# An antibody Fv against a TRASH domain-containing protein

The surface this Fv covers belongs to a TRASH domain-containing protein from the DPANN group. It is mostly loop: a cysteine-bearing segment, an exposed hydrophobic turn, and the tail that follows a helix. Part of that helix and some short strands complete the site. All structures and binding effects described here come from computation, and none has been measured in a laboratory.

Target sequence: MGLFGLLKEKCVYCREPIEKEKEINAEIKIPGYVGVFKKNFCSQEHINAYKSEVSTVKKTSGGGCCG

Starting Fv: VH: QVQLPESGPRLVKPSETLSLTCSVSGESDSNSFNEYTWIRQHPGKGLEWIGNINEDGSTAYSPSLKTRLTISIDTSKNQFYLRLNSATAADTAVYYCARNEISFRRGGSLEGVKSVWGQGTTVTVSS VL: DIVMTQSPLSLPVTPGEPASISCRSSQSLQDSNGNNFLDWYLQKPGQSPQLLIYLASNRASGVPDRFSGSGSGTYFTLKISRVEAEDVGVYYCMQRFGAPYTFGQGTKVEIK

Computed backbone of the complex, before any changes:
Amino acid sequence: MGLFGLLKEKCVYCREPIEKEKEINAEIKIPGYVGVFKKNFCSQEHINAYKSEVSTVKKTSGGGCCG
Amino acid sequence: QVQLPESGPRLVKPSETLSLTCSVSGESDSNSFNEYTWIRQHPGKGLEWIGNINEDGSTAYSPSLKTRLTISIDTSKNQFYLRLNSATAADTAVYYCARNEISFRRGGSLEGVKSVWGQGTTVTVSS
Amino acid sequence: DIVMTQSPLSLPVTPGEPASISCRSSQSLQDSNGNNFLDWYLQKPGQSPQLLIYLASNRASGVPDRFSGSGSGTYFTLKISRVEAEDVGVYYCMQRFGAPYTFGQGTKVEIK
């Protein structure tokens, strides 16, 4: 039990903290980079959307804007 | 600030194991993806890729070195390692480590790639 | 292995003038999504390499906008719109389409 119950992971797609009972791990492949990356998501819908977006590895046209 | 100092013995005897450590310091975005690389440069020559390891331990090795090569990572120490067995004079080179950080925005569009390199360490394999 | 061939291998320049370096691969570096897995690096004298361009055309963080990359498939170009003295060094293209990842021979850029 320990300290693990005190930490909430964030969904890599939406950036929101994940409730422990909803946390889903998925393997993400980024084209041109070695292996797969294990990341946490809050839903299967976000997994599917994220995989679709990262497969193109495309920088948006306005990506240079100051943050 | 990210820094990647390489460390390890600079002189290696033939048939012994060449071992290097790359220490990674500095900031990292929790939403980014990290790939760690070993590259070498023989005297007066261009760059040669040795191998990669990602933050989850997945590796890829140069086929010419694969039978002698191990790359490993210890994320708790922020270090990754090069181990090249059965060293020969042909392994004499400057060895570089590097970290490639691939960042994505919310929603998965690419934000950018940041690449940080160590300053390199010269390893000589000689009697 | 994918062979990467750079041209020219030596490029003397005058500060303020443009410069162009080409890189050709022995096979296409383009995947089915249109990504081109070609990076450009600069190794300044006495320094480690630094990333300039990734995925053929994207500038890495902190890289001045005088550097631009273009090309697709098997032919790629790095351009410097106005060469500055600090741009001297050896430029390498590298493919990351497939292991082993391979570099071109390098193009030495120096002030003439």

Residues are numbered sequentially along each chain, not by an antibody scheme. Each candidate is compared with the parent, the best design at that point.

## The light-chain edge and CDR-H3

Light-chain R96A changes a CDR-L3 arginine that hydrogen-bonds to the backbone of target Gly32 and lies against Gly32 and Tyr33. The mutation sharply decreases predicted affinity. The model cannot place this candidate reliably, so its contacts are unknown, but alanine plausibly lacks both the reach and the donor groups to hold this turn.

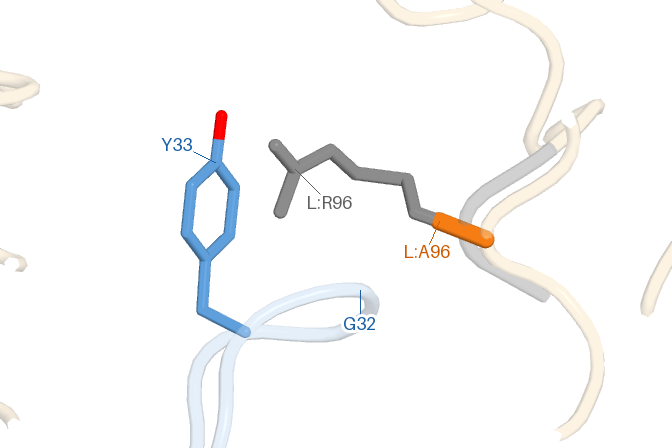
Light-chain R96A, laid onto the parent's pose beside target Gly32 and Tyr33, with the old side chain gray, the new one orange and target residues blue. In every panel, a dashed line is a polar contact in that particular model; some don't hold up in repeat predictions, and the text doesn't count them.

Light-chain F37H replaces a CDR-L1 ring resting on target Pro31 and Gly32. It is predicted to be neutral for binding, and the parent stays. Histidine covers the same residues, suggesting that a more polar ring can do this job. Elsewhere, heavy-chain Asn31 gains a hydrogen bond to target Arg15.

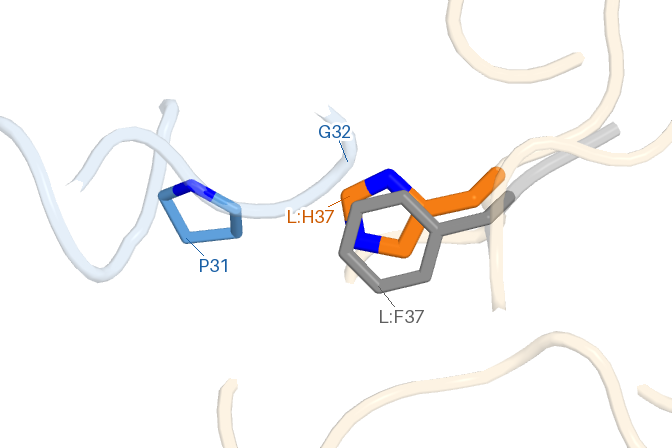
Light-chain F37H next to target Pro31 and Gly32.

Heavy-chain F104W+V113R alters CDR-H3, where Phe104 packs against target Ile30 and Val54 and bonds through its backbone to Arg15. Heavy-chain Val113 only grazes target Tyr33. Modelled binding worsens, and no trustworthy pose emerges. The larger ring may crowd the hydrophobic patch, or the arginine may disturb the loop; the pair cannot be separated.

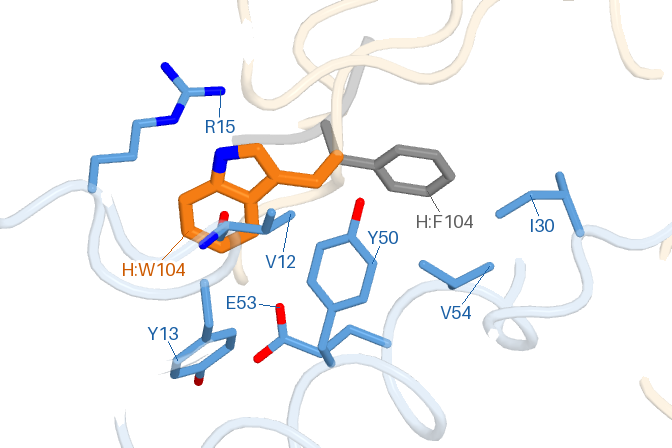
Heavy-chain F104W, with target Arg15, Ile30, Tyr50 and Val54 among its neighbours.

Light-chain N35W changes a CDR-L1 asparagine that touches target Thr56 and hydrogen-bonds to its backbone. The variant, modelled in complex with the target, is seemingly a weaker binder. Tryptophan packs on target Val57 and bonds to its backbone instead, while light-chain Leu55 loses its contact there. The bulky ring may simply displace a useful neighbour.

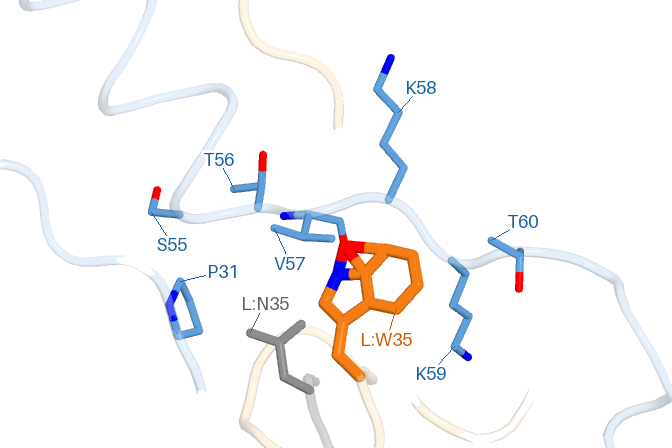
Light-chain N35W beside the target segment from Ser55 to Thr60.

## The strand face and the end of the helix

Heavy-chain F33L + light-chain Y54N changes a CDR-H1 ring that packs against target Ile28, Ile30, Phe37, Lys39 and Tyr50, along with a framework tyrosine that skims target Lys59. The computed verdict is that binding worsens. Leucine no longer reaches target Ile28 or Tyr50, and heavy-chain Glu35 and Gly107 lose hydrogen bonds to the target backbone. The new asparagine does bond to target Tyr33. An underfilled hydrophobic patch is a likely cause, though neither mutation is tested alone.

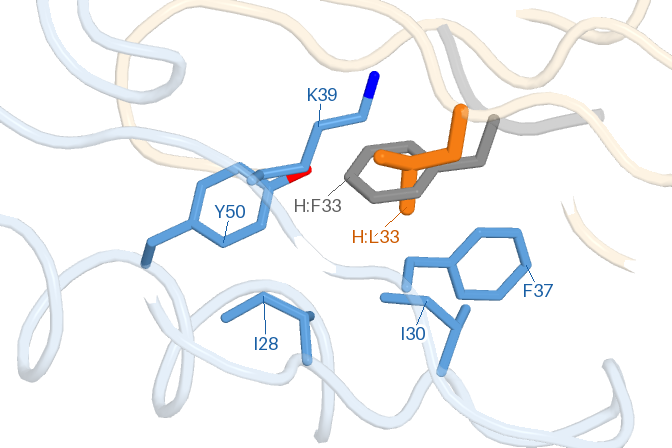
Heavy-chain F33L among target Ile28, Ile30, Phe37, Lys39 and Tyr50.

Heavy-chain D56E+G108P lengthens a CDR-H2 aspartate that lies on target Lys38 and bonds to its backbone. It also replaces a CDR-H3 glycine in faint contact with target Tyr13, Tyr50, Glu53 and Val54. Predicted binding is about the same, so neither is kept. Glutamate retains its hold and adds target Phe37, while proline meets target Glu53. The backbone bond from heavy-chain Gly107 to target Tyr13 disappears, so gains and losses may cancel.

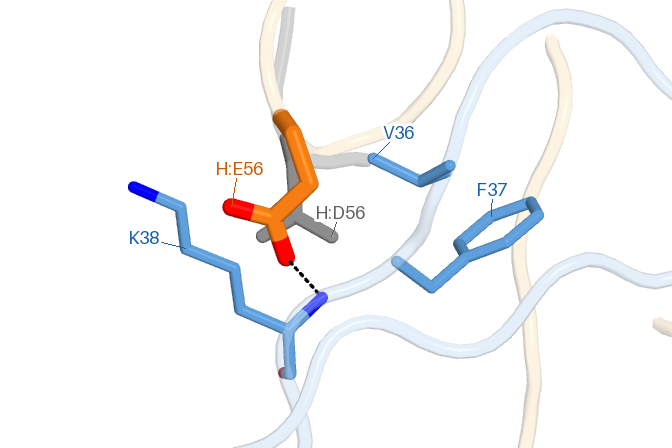
Heavy-chain D56E alongside target Val36, Phe37 and Lys38.

Light-chain N35I returns to the asparagine that contacts target Thr56 and its backbone. The change increases predicted affinity, and this candidate becomes the parent. Isoleucine packs on target Val57, which light-chain Phe37 now reaches too, although light-chain Asn33 gives up its bond to target Ser55. Unlike tryptophan, a compact hydrophobic side chain appears to share Val57 with its neighbours, outweighing the lost hydrogen bonds.

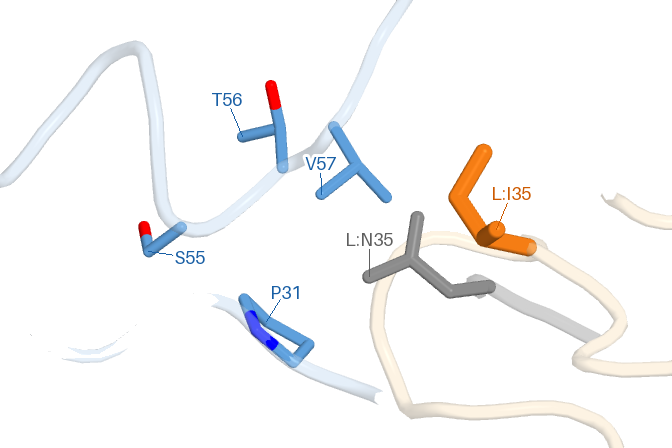
Light-chain N35I near target Pro31, Ser55, Thr56 and Val57.

Heavy-chain D56E now comes alone. In this parent, the aspartate already touches target Phe37 and Lys38 and bonds to the Lys38 backbone. The mutation is computed to be favorable for binding and is carried forward. Glutamate has the same partners, so the contacts do not explain the gain, though extra length may ease the fit. Nearby, heavy-chain Glu35 takes up packing on target Val34 as light-chain Tyr101 leaves it.

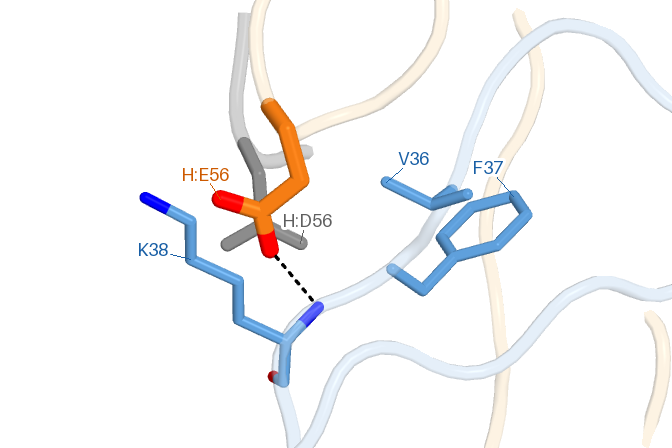
Heavy-chain D56E with target Val36, Phe37 and Lys38.

Light-chain L55K puts a charge in place of the CDR-L2 leucine that leans on target Val57. Modelled binding worsens. Lysine only brushes target Pro31 and Val57, and heavy-chain Leu110 loses its backbone bond to target Lys58. A positive charge probably suits neither the valine nor the lysines that follow it in the target.

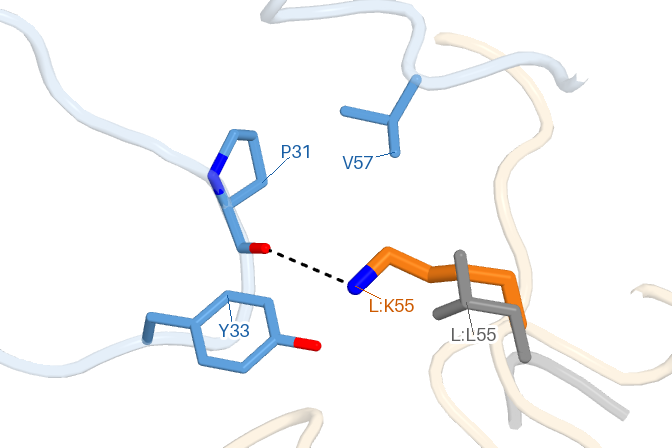
Light-chain L55K near target Pro31, Tyr33 and Val57.

## CDR-H3 and its neighbours

Heavy-chain E35M+L110I changes a CDR-H1 glutamate that packs on target Tyr33 and Val34 and bonds to the Val34 backbone. Its partner mutation changes the CDR-H3 leucine that covers target Val57 and Lys59 and pairs backbones with Lys58. The modelled variant is seemingly a much weaker binder. Methionine keeps the packing but not the hydrogen bond, and isoleucine makes no lasting contact. Heavy-chain Ser30 and Gly107 also lose backbone bonds. Either mutation could be responsible, since each removes an apparent anchor.

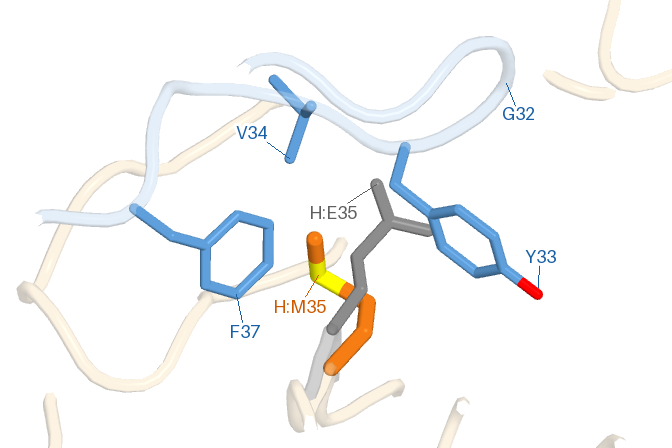
Heavy-chain E35M beside target Gly32, Tyr33, Val34 and Phe37.

Heavy-chain G108I+V113Y enlarges a glycine that skims target Tyr50, Glu53 and Val54 and a valine that skims target Tyr33. The predicted verdict is a large loss of binding. The new tyrosine packs on target Tyr33, but isoleucine finds no stable partner, and heavy-chain Arg106 slips off target Arg15. Added bulk at either position may distort CDR-H3.

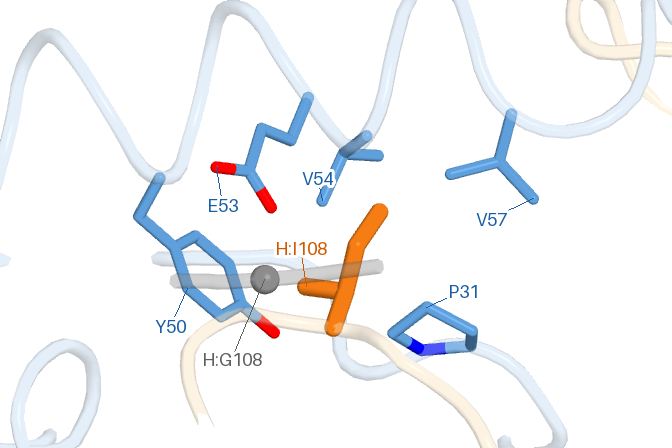
Heavy-chain G108I, with target Pro31, Tyr50, Glu53, Val54 and Val57.

Heavy-chain I53F+G108R changes the same glycine beside the target helix, plus a CDR-H2 isoleucine in marginal contact with target Val34. Predicted binding is far weaker. Phenylalanine stays marginal, and arginine settles on nothing. CDR-H3 picks up some packing on target Tyr13 and Tyr50 but loses its backbone bonds to Tyr13 and Lys58. The loop seems to shift, perhaps because it needs the glycine's small size, though the phenylalanine may contribute.

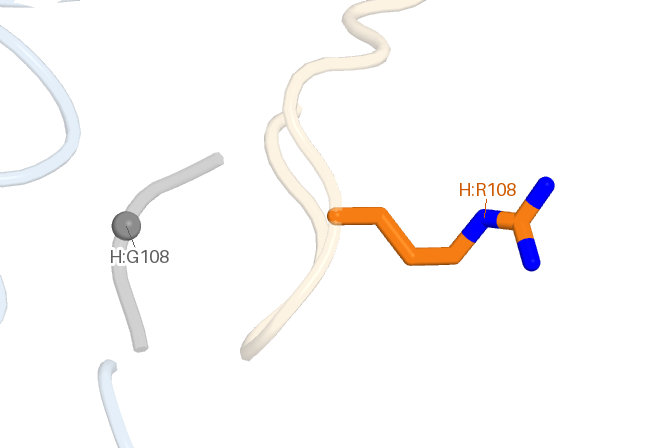
Heavy-chain G108R, with the parent laid onto the new pose and no target residue close enough to draw.

Heavy-chain I102L+S109Q alters an isoleucine packed on target Tyr33 and a serine that lightly touches target Glu53, Lys58 and Thr60. The change greatly decreases computed affinity. Leucine adds target Ile30 and glutamine bonds to target Glu53, yet heavy-chain Leu110 loses its backbone pairing with target Lys58. The new contacts may come at the expense of loop geometry, although they do little to explain so large a drop.

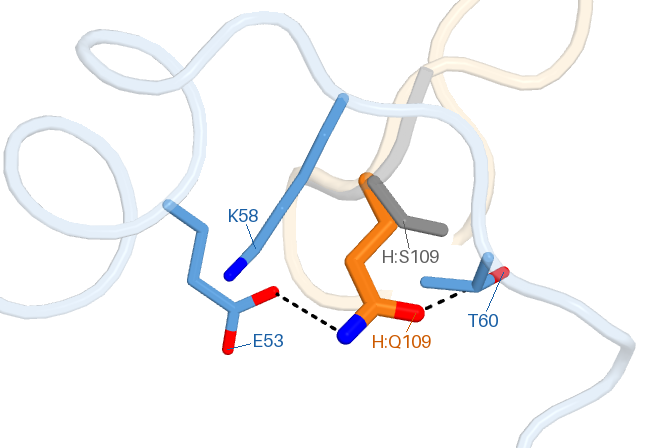
Heavy-chain S109Q near target Glu53, Lys58 and Thr60.

Heavy-chain I102G + light-chain F37L removes the side chain lying on target Tyr33 and trims the ring that now covers target Pro31, Gly32 and Val57. The pair is predicted to be unfavorable for binding. Glycine hardly reaches the tyrosine, leucine retains only target Pro31 and Gly32, and CDR-H3 loses contacts with target Tyr13, Arg15 and Val57. A cavity and a looser loop are plausible causes, but neither mutation is isolated.

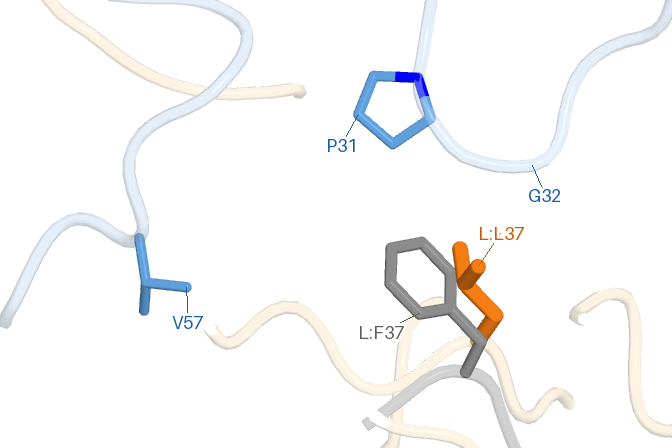
Light-chain F37L by target Pro31, Gly32 and Val57.

## The cysteine-bearing loop and CDR-L1

Heavy-chain N31F+S103T changes a CDR-H1 asparagine resting on target Arg15 and a CDR-H3 serine with no consistent target contact. Modelled binding improves, and both mutations pass into the parent. Phenylalanine spreads across target Lys10, Val12 and Arg15, where a ring can cover the valine and the aliphatic parts of the basic side chains. That is the more visible explanation, but threonine, though still out of contact, could help shape the loop.

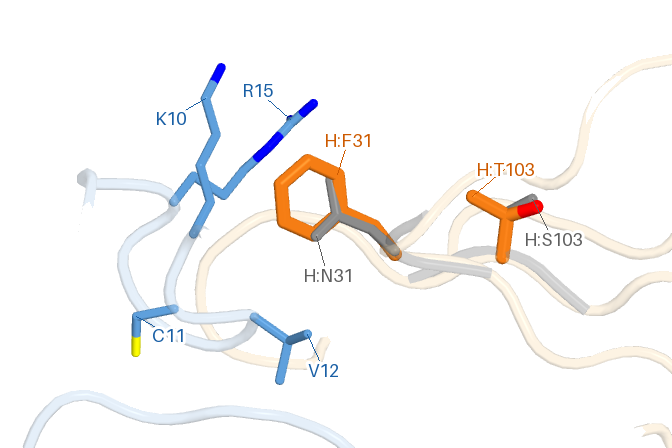
Heavy-chain N31F+S103T, with target Lys10, Cys11, Val12 and Arg15.

Light-chain F37I replaces the ring, which in this parent touches target Pro31 and Gly32. The modelled variant is seemingly no different as a binder, so phenylalanine stays. Isoleucine covers the same residues, although heavy-chain Arg106 loses its salt bridge to target Glu16 and heavy-chain Ser109 leaves target Thr60. This position does not appear to need an aromatic ring.

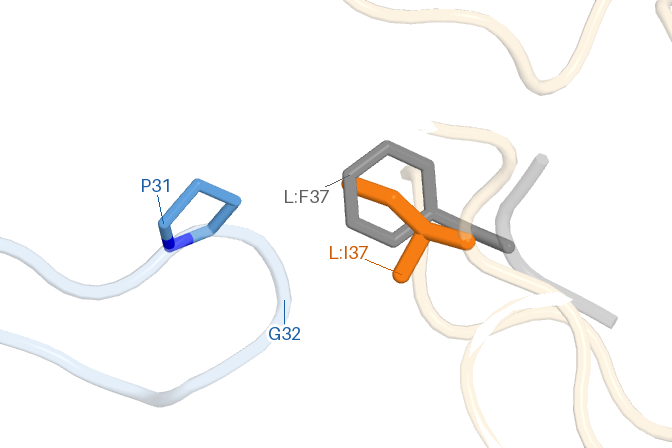
Light-chain F37I against target Pro31 and Gly32.

Heavy-chain R105G + light-chain I35V removes a CDR-H3 arginine that grazes target Lys59 and shortens the isoleucine packed on target Pro31 and Val57. The computed verdict is improved binding, and both are kept. Valine sits on target Thr56 and Val57, while glycine lies loosely near target Val12, Tyr13 and Arg15. Heavy-chain Glu111 gains a salt bridge to target Arg15 and heavy-chain Phe104 reaches target Tyr50, though heavy-chain Glu55 loses its bridge to target Lys39. Shedding a positive charge near basic target residues may help, but the credit cannot be divided.

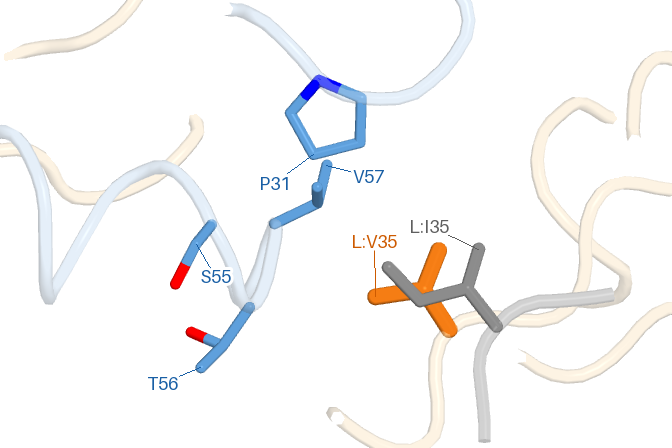
Light-chain I35V near target Pro31, Ser55, Thr56 and Val57.

## The assembled interface

That candidate is the best overall. Relative to the start, it carries heavy-chain N31F+D56E+S103T+R105G and light-chain N35V. Its interface is modelled with confidence, and its predicted binding is far stronger than that of the starting Fv.

Resulting Fv: VH: QVQLPESGPRLVKPSETLSLTCSVSGESDSFSFNEYTWIRQHPGKGLEWIGNINEEGSTAYSPSLKTRLTISIDTSKNQFYLRLNSATAADTAVYYCARNEITFGRGGSLEGVKSVWGQGTTVTVSS VL: DIVMTQSPLSLPVTPGEPASISCRSSQSLQDSNGVNFLDWYLQKPGQSPQLLIYLASNRASGVPDRFSGSGSGTYFTLKISRVEAEDVGVYYCMQRFGAPYTFGQGTKVEIK

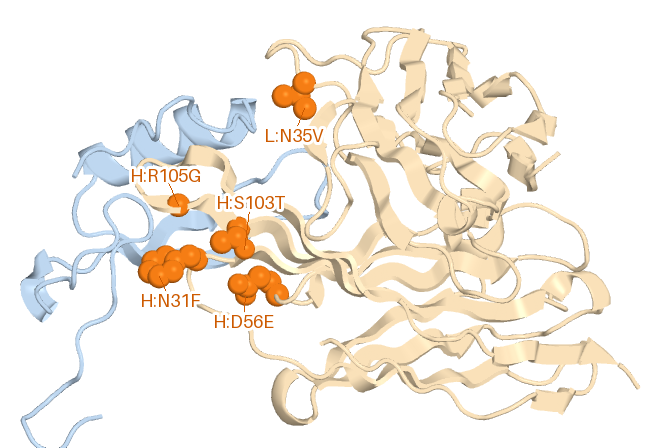
The whole final complex, with the target pale blue, the binder pale orange and the side chains that differ from the start as orange spheres.

## What this target wants

The predictions favor hydrophobic coverage held in place by bonds to the target backbone. Heavy-chain Phe33 and Phe104 cover the patch around target Ile30 and Tyr50, and heavy-chain Phe31 extends onto target Val12. Target Val57 suits aliphatic partners: isoleucine or valine at light-chain 35, and leucine at light-chain 55 and heavy-chain 110.

Along the target's Gly32 to Val34 turn, the models favor keeping light-chain Arg96 and heavy-chain Glu35 and Ile102, with the arginine supported by a mutation made alone. Heavy-chain 56 does better as glutamate than aspartate against target Lys38. Light-chain 37 is permissive, accepting phenylalanine, histidine or isoleucine.

The predictions argue against tryptophan at light-chain 35, lysine at light-chain 55, and changes that break the backbone pairing of heavy-chain Leu110 with target Lys58. Large side chains at heavy-chain 108 and 113 also look risky, though that evidence comes only from paired mutations. Within CDR-H3, preserving the loop's fit appears to matter more than adding a contact.